# Side-chain swaps in a minibinder against NAD+ kinase

The target was NAD+ kinase from Eurotiomycetes, possibly a single domain of the enzyme.

Target sequence: MVVTLGGDGTILRASSLFATCHNVPPMLSFSMGTLGFLGEWKFDEYKRAFREVYMSGSVAGDRTPVLDNVQSAVADEEVESQMGPTGWSSVRGKSMGSTRGARILMRNRLRVGLFTPDGELVNTPTNGNMADIEGPNGRVYAMNEVLIHRGKEPHLAVLDVFVGGRFLTEAVADGMIVSTPTGSTAYSLSSGGSIVHPLVPSLLLTPVCARSLSFRPLVLPSSTPITLRLSPKNRGREVEVSIDGKNMGQGMAVGMEVRVWDEEIRHGKNDWRGGVPCVMRRTIGVTDDGFVGGLNSLLKFNYPFGAD

Starting minibinder: MSEPDDIKLLKKEVELLDGGIIAVFIENGDSRFIIVFDPDKDEKSEKMVELIVEYLKRYSEKR

Predicted starting complex, target first:
């Protein structure tokens, strides 16, 4: 199990430990102050949080390989068809018993690969940032977004944008973001993208300071593959590539492509694979994920002027 | 003698991540914990790591 202490930035760094891993352990996140969108608990609840997720029931010290009862509300509709061994017990922890379950929000990731003009996956990074792209099977994952950005280059990036394998447009901008719903409250939001609920199976394509006002952010089905090619018209030699706010080093040269897929989340009889399982705070009598409360807090909706 | 009881019940490894963020790797029997925090953000972060470790240690001792 992964435990984070801090805001969304700390949660993002913790997920980056698993950027090349298809199986991510459950994440239990504590806020030090203001709640973010990533399902944080207040730290004063830490004993309750651990009891509900890891140390619940009389079987502490024993491992039960099978969930006797599934009680998680959000992630469980996809997991309930898999009444075999528990993801909790099998992966990182002990069964919570038949009468208690953890509430899980399964966050999708993007699978990202950098390709040569000849269609070969880049396997030899020149620095540590490229290691996140070079995953052995092209399994470099982003929880929030992949960003292509001109960086220090004085000229705008010129990107050929392909959606579902079809050419959409030539984008002339500071950069381009491909984001998950989780990432819709991060860089994509600052660049004018919509806020998207984590349960909406989508991805976002958000330009950064596009020269054309007609290039609006797009919300697309999550299964839609995206390809971003650095155009021969680009005046610089390369552009920067960042995954979850981490720069990938030398970046993308002219004719190279960033290809983005939805992470495949599979539910077998005895296992599931993919996604970031986030432990959500259980609200008595309420089955929502606290998203509306997070919006009100973060965006100051319904706050009087001068209220702090 | 800074770590005798923690060594018996919990194994700890510390790793520095990008941006000065710390990952503490902890083993508790057949379970593994990774605690991730930014020590430069708040003194309470280190104190809260200590509270978590003590809670996990006490839980293991009751068994």
């Amino acid at each position: 199990m992964v435990v984070t202490l801090g805001g969304d930035g700390t949660i993002l760094r913790a997920s980056s430990l698993f950027a090349t891993c298809h199986n991510v352990p459950p994440m239990l996140s504590f806020s030090m102050g203001t709640l973010g969108f990533l399902g944080e608990w207040k730290f004063d609840e830490y004993k309750r949080a651990f009891r509900e997720v890891y140390m619940s029931g009389s079987v502490a010290g024993d491992r039960t390989p099978v969930l006797d009862n599934v009680q998680s509300a959000v992630a469980d509709e996809e997991v309930e068809s898999q009444m075999g061994p528990t993801g909790w017990s099998s992966v990182r922890g002990k069964s919570m018993g038949s009468t208690r379950g953890a509430r899980i929000l399964m966050r999708n990731r993007l699978r990202v690969g950098l390709f040569t003009p000849d269609g070969e996956l880049v396997n030899t990074p020149t620095n540590g940032n490229m290691a996140d792209i070079e995953g052995p099977n092209g399994r470099v994952y982003a929880m929030n977004e992949v960003l292509i950005h001109r960086g220090k280059e004085p000229h705008l990036a010129v990107l050929d944008v392909f959606v579902g394998g079809r050419f959409l447009t030539e984008a002339v901008a500071d950069g381009m973001i491909v984001s998950t719903p989780t990432g819709s409250t991060a860089y994509s939001l600052s660049s004018g993208g919509s806020i998207v609920h984590p349960l909406v199976p989508s991805l976002l394509l958000t330009p950064v300071c596009a020269r054309s006002l007609s290039f609006r952010p797009l919300v697309l089905p999550s299964s839609t593959p995206i390809t971003l090619r650095l155009s021969p018209k680009n005046r610089g030699r390369e552009v920067e590539v960042s995954i979850d706010g981490k720069n990938m080093g030398q970046g993308m040269a002219v004719g190279m492509e960033v290809r983005v897929w939805d992470e495949e989340i599979r539910h077998g009889k005895n296992d599931w694979r993919g996604g970031v399982p986030c432990v959500m705070r259980r609200t008595i009598g309420v089955t929502d994920d606290g998203f509306v409360g997070g919006l009100n807090s973060l965006l100051k909706f319904n706050y009087p002027f001068g209220a702090d | 003698m800074s770590e005798p009881d923690d060594i018996k019940l919990l194994k700890k490894e510390v790793e520095l991540l990008d941006g000065g963020i710390i990952a503490v790797f902890i083993e508790n029997g057949d379970s593994r914990f990774i605690i991730v925090f930014d020590p430069d953000k708040d003194e309470k972060s280190e104190k809260m790591v200590e509270l978590i470790v003590e809670y996990l240690k006490r839980y293991s001792e009751k068994r």

All structures and binding outcomes here were computed, and none has been checked by experiment.

## 1. L17A and L56I

The first candidate combined L17A and L56I, and its predicted binding was about level with that of the parent, the best design so far. In the binder's first strand, Leu17 had rested against the target's own Leu17, a contact the short alanine lost. In the helix, Ile56 kept leucine's contact with target Phe50 and added Tyr54. The binder also shifted, gaining a hydrogen bond from its Gly19 backbone to target Arg13. Gains may have offset the loss, and neither swap was kept.

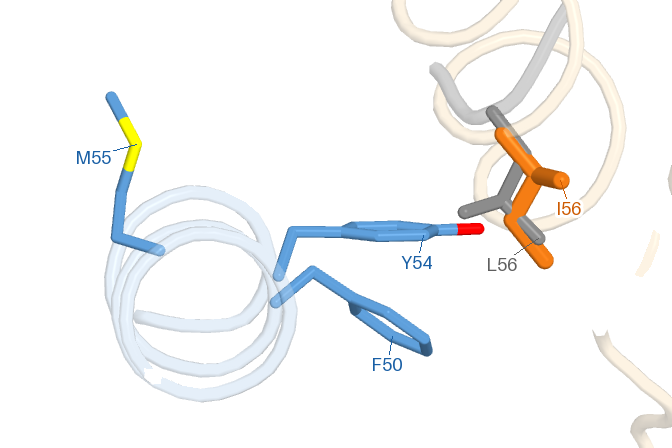
L56I beside target Phe50, Tyr54 and Met55, with the old side chain gray, the new one orange and target residues blue. Only one of the repeated predictions is pictured each time, with dashes for its possible hydrogen bonds; a bond that most other predictions lack is treated as absent in the text.

## 2. V36P and L51F

With V36P and L51F, the candidate came out behind in the prediction. It could not be placed reliably on the target. In the parent, Val36 in the third strand had formed backbone hydrogen bonds with target Val3 and Leu5, while helical Leu51 lay against target Phe43 and Tyr46. Proline lacks a backbone NH and fits poorly in a paired strand, making it a likely culprit, although the bulkier Phe51 may have contributed. The parent stayed.

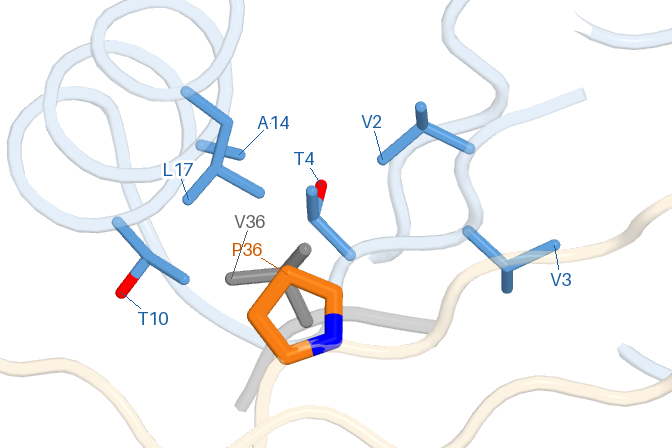
V36P with target Val2, Val3, Thr4, Thr10, Ala14 and Leu17.

## 3. I26V and R63Q

Swapping in I26V and R63Q left predicted binding essentially unchanged. Neither position 26, in the second strand, nor position 63, at the binder's tail, touched the target consistently before or after. Elsewhere, binder Asp18 gained a salt bridge to target Arg13, and binder Arg58 no longer sat near the like charge of target Lys47. Both changes looked helpful but brought no clear advantage, so the swaps were dropped.

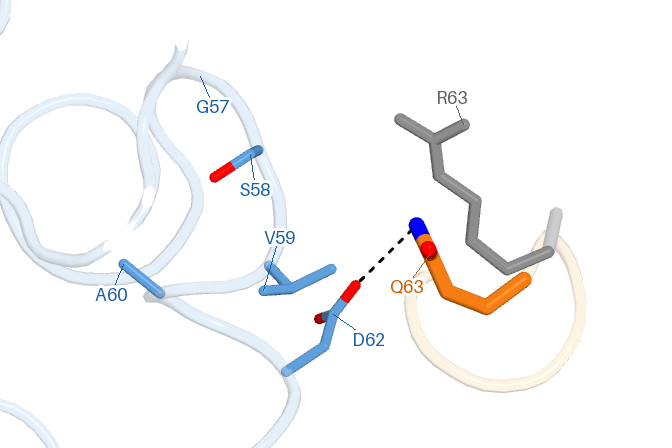
R63Q with target Gly57, Ser58, Val59, Ala60 and Asp62.

## 4. F37Y and R63K

The candidate carrying F37Y and R63K roughly tied with the parent in the prediction. On the third strand, Tyr37 leaned on target Leu5 as phenylalanine had, suggesting that an added hydroxyl was tolerated there. Lys63, like the arginine before it, found no lasting partner on the target. The parent was retained.

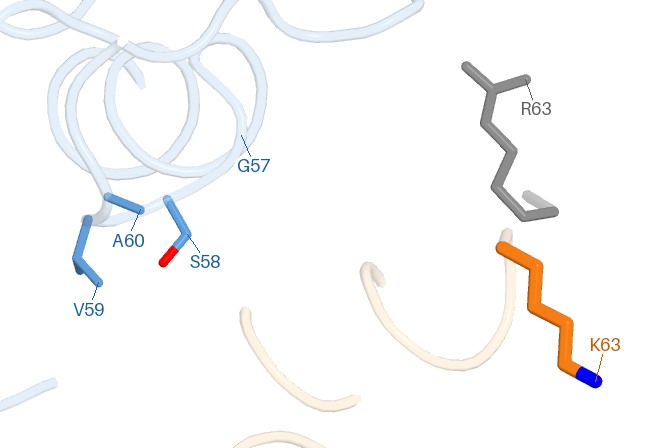
R63K with target Gly57, Ser58, Val59 and Ala60.

## 5. F33Q and L56V

Together, F33Q and L56V were predicted to impair binding severely. The parent's Phe33, on the third strand, had nestled against target Met1 and Tyr54, and its Leu56 against target Phe50. The candidate had no dependable bound arrangement from which to read new contacts. Replacing an aromatic ring with a polar amide while shortening the leucine plausibly weakened this hydrophobic cluster, though the two effects could not be separated. Both swaps were discarded.

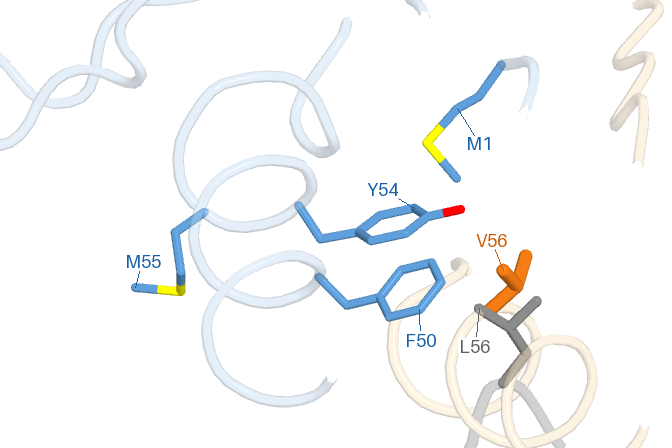
L56V with target Met1, Phe50, Tyr54 and Met55.

## 6. F37M and M48S

F37M with M48S made little difference to predicted binding. Met37 preserved the contact with target Leu5, so an aromatic ring did not seem essential there. In the helix, Met48 had reached target Met32 and Phe43, whereas the small, polar serine reached only Phe43. In this pose the longer side chain appeared dispensable, but the parent remained in place.

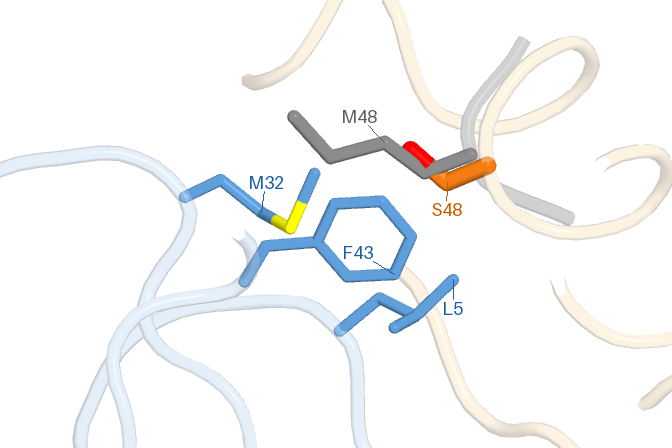
M48S with target Leu5, Met32 and Phe43.

## 7. S31E and K41E

The candidate with S31E and K41E came out ahead in the prediction. Ser31, in a binder loop, had only grazed target Tyr54. The longer glutamate lay against Tyr54, hydrogen-bonded to it and reached target Arg92 to form a salt bridge. In another loop, Lys41 had made no regular contact, while Glu41 settled against target Leu5 and Met32.

The acidic group at 31 suited a hydroxyl donor and a positive charge, which offered a plausible explanation. However, the pose also moved, and neither swap was tested alone. This candidate became the parent.

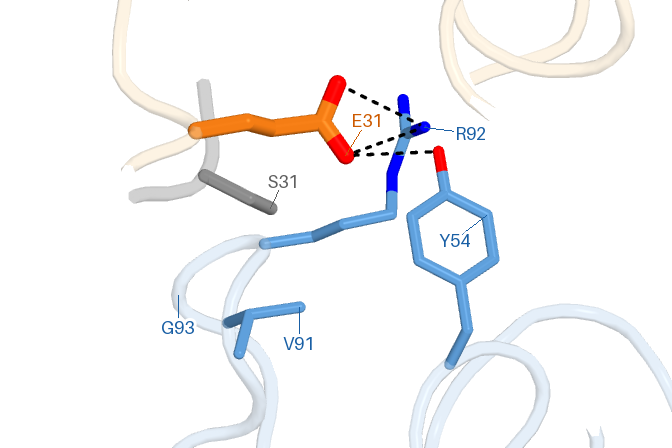
S31E with target Tyr54, Val91, Arg92 and Gly93.

## 8. S2E and F33Y

Adding S2E and F33Y was predicted to impair binding. Position 2 had no persistent target contact as either serine or glutamate. Phe33 in the new parent touched target Met1, Phe50 and Tyr54, but Tyr33 retained only Met1. The tyrosine hydroxyl may have been unwelcome in this largely nonpolar pocket, although an indirect effect of Glu2 could not be excluded. Neither swap was carried forward.

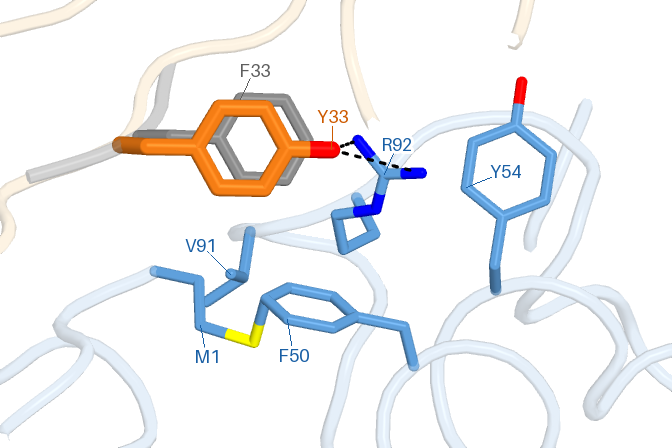
F33Y with target Met1, Phe50, Tyr54, Val91 and Arg92.

## 9. F25L and E31V

F25L and E31V put the candidate behind the parent in the prediction. Phe25, on the second strand, had touched target Met130, and the smaller leucine lost that contact. Val31 still met target Tyr54, but its hydrocarbon side chain could supply neither the hydrogen bond nor the salt bridge to target Arg92. This fitted a useful role for glutamate, though the loss at 25 and a shift in pose could also have mattered. The parent stood.

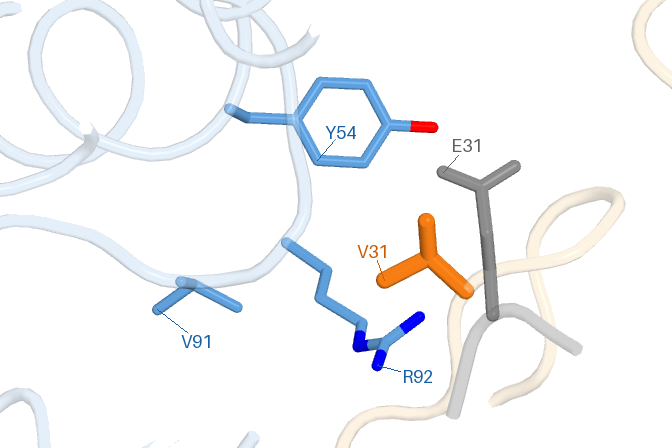
E31V with target Tyr54, Val91 and Arg92.

## 10. I35K and L56A

With I35K and L56A, the candidate fell far behind in the prediction. No trustworthy pose emerged. Ile35 had rested on target Leu5 from the middle of the paired strand, while Leu56 only brushed target Tyr54. Putting a charge into that hydrophobic stretch was probably costly, and trimming leucine to alanine may also have loosened the binder's own core. Both swaps were set aside.

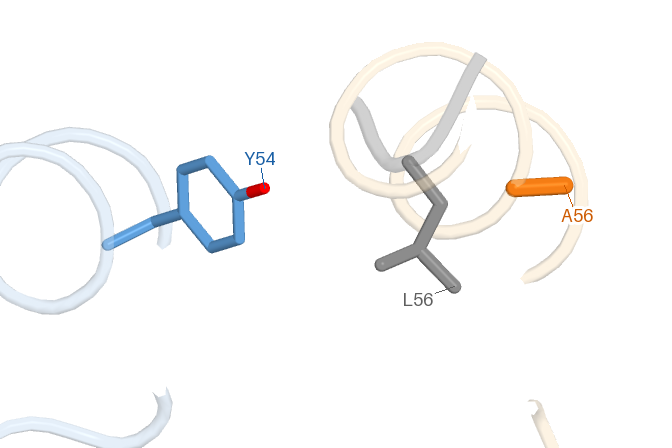
L56A, laid onto the parent's pose, beside target Tyr54.

## 11. S45Y and I52V

The helix swaps S45Y and I52V were predicted to improve binding. Their own contacts did not explain why: Tyr45 skimmed target Leu5 much as serine had, and Val52 met target Phe50 just as isoleucine had.

The binder did shift, however. Its Leu17 gained contact with target Arg13, its Phe25 with target Leu17 and its Ile34 with target Phe18, while its Ile35 left target Leu5. The altered side-chain sizes may have let the binder seat better as a whole. Both swaps were kept in the new parent.

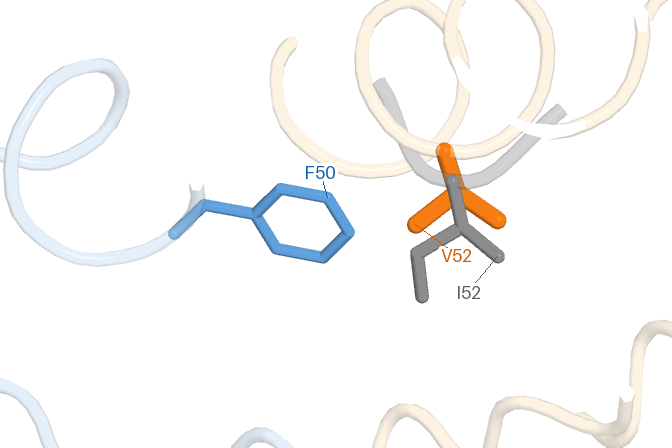
I52V beside target Phe50.

## 12. F33Y and L56I

Pairing F33Y with L56I left the candidate behind in the prediction. This time Tyr33 kept phenylalanine's contacts with target Met1, Phe50 and Tyr54, and Ile56 lightly touched Tyr54 where leucine had made no regular contact. As the pose shifted, binder Leu17 lost target Arg13 and Leu17, and binder Ile21 lost target Thr10. New contacts from binder Ile35 to target Leu5 and binder Tyr59 to target Met55 apparently did not compensate.

Both candidates with Tyr33 had now trailed, hinting at a cost of the hydroxyl even when the ring kept its partners. The parent was unchanged.

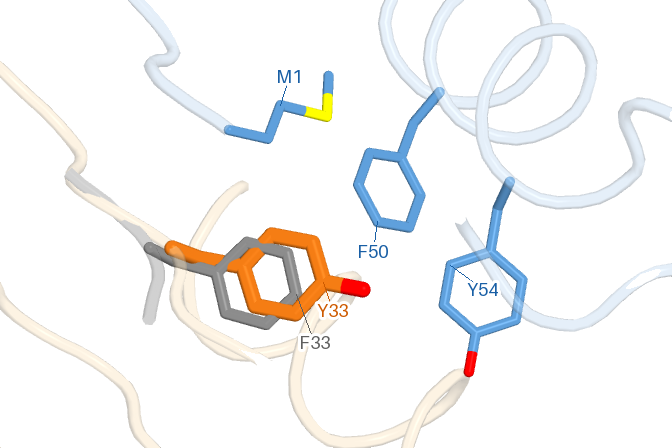
F33Y with target Met1, Phe50 and Tyr54.

## 13. D42N and M48Q

D42N and M48Q were predicted to impair binding. In this parent, Met48 sat against target Val3, Phe30 and Tyr46, a nonpolar patch well suited to methionine. Gln48 instead met target Met32 and Phe43. Asn42, also in the helix, gained a contact with Met32 that aspartate had lacked.

In the shifted pose, binder Glu41 hydrogen-bonded to the backbone of target Gly7, but binder Glu31 lost target Tyr54 and binder Phe33 lost target Phe50. Serine had been tolerated at 48 earlier, so methionine's value may have depended on the pocket it had since come to occupy. Neither swap was adopted.

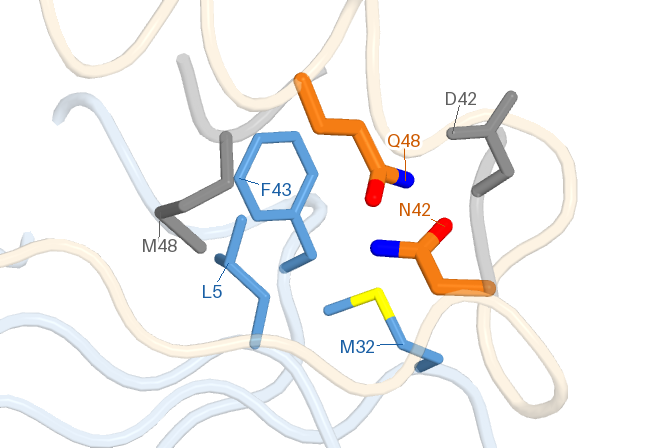
M48Q and D42N with target Leu5, Met32 and Phe43, the old binder laid onto the new pose.

## 14. M48Q and L56I

The candidate combining M48Q and L56I came out far behind in the prediction. Gln48 again traded target Val3, Phe30 and Tyr46 for Met32 and Phe43, and binder Glu31 and Phe33 lost the same partners as before. The repetition pointed to the shared glutamine as the cause of the shift. Ile56 gained a contact with target Phe50, so the contacts did not explain the larger setback. The parent was kept.

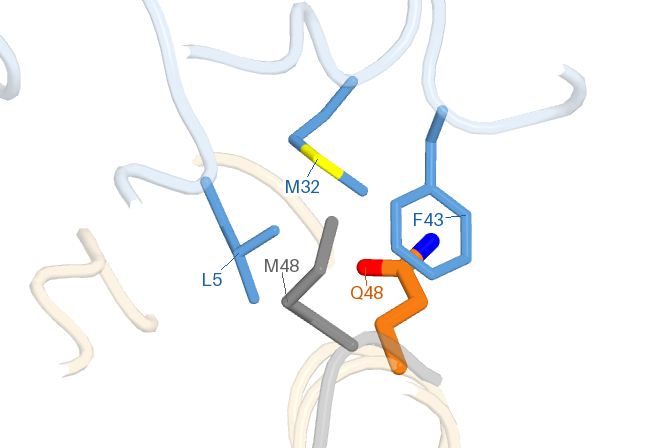
M48Q with target Leu5, Met32 and Phe43, the old binder laid onto the new pose.

## What this target wants from a binder

Candidate 11 was the best overall, carrying S31E, K41E, S45Y and I52V. It came out far ahead of the starting design in the prediction, with a confidently modelled interface.

Final sequence: MSEPDDIKLLKKEVELLDGGIIAVFIENGDERFIIVFDPDEDEKYEKMVELVVEYLKRYSEKR

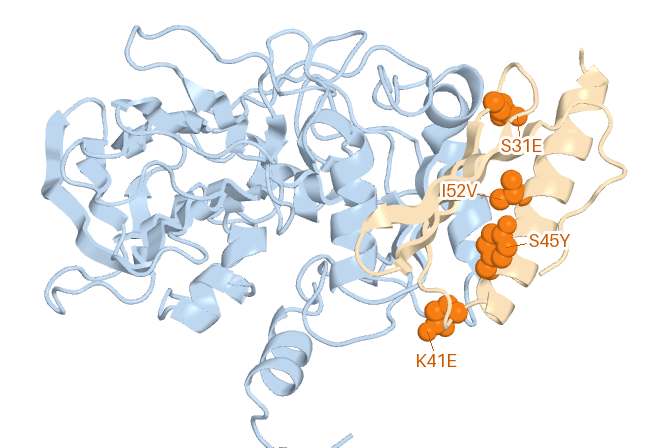
The whole final complex, with the target pale blue, the binder pale orange and side chains that differ from the start as orange spheres.

The predictions favored a binder strand paired with the target's first strand, through backbone hydrogen bonds from binder Ile34, Val36 and Asp38 to target Met1, Val3 and Leu5. Hydrophobic side chains surrounded this pairing. Binder Phe33 met target Met1, Phe50 and Tyr54, while position 37 accepted phenylalanine, tyrosine or methionine against target Leu5. From the binder's helix, Met48 reached target Val3, Phe30 and Tyr46, and Leu51, Val52 and Tyr55 gathered around target Phe50.

At the edges, the best model had binder Glu31 hydrogen-bonded to target Tyr54, though no longer bridged to Arg92, and binder Asp18 in a salt bridge with target Arg13. Binder Glu41 lay against target Leu5. Tyr45 and Val52 were favored as a pair, possibly for how they seated the binder.

The predictions argued against proline at 36, lysine at 35, glutamine or tyrosine at 33, and glutamine at 48 in the final pose. No replacement of Leu56 appeared in an improved candidate. Because every swap came with a partner, these preferences remained inferences, best supported where the same swap recurred with a similar result.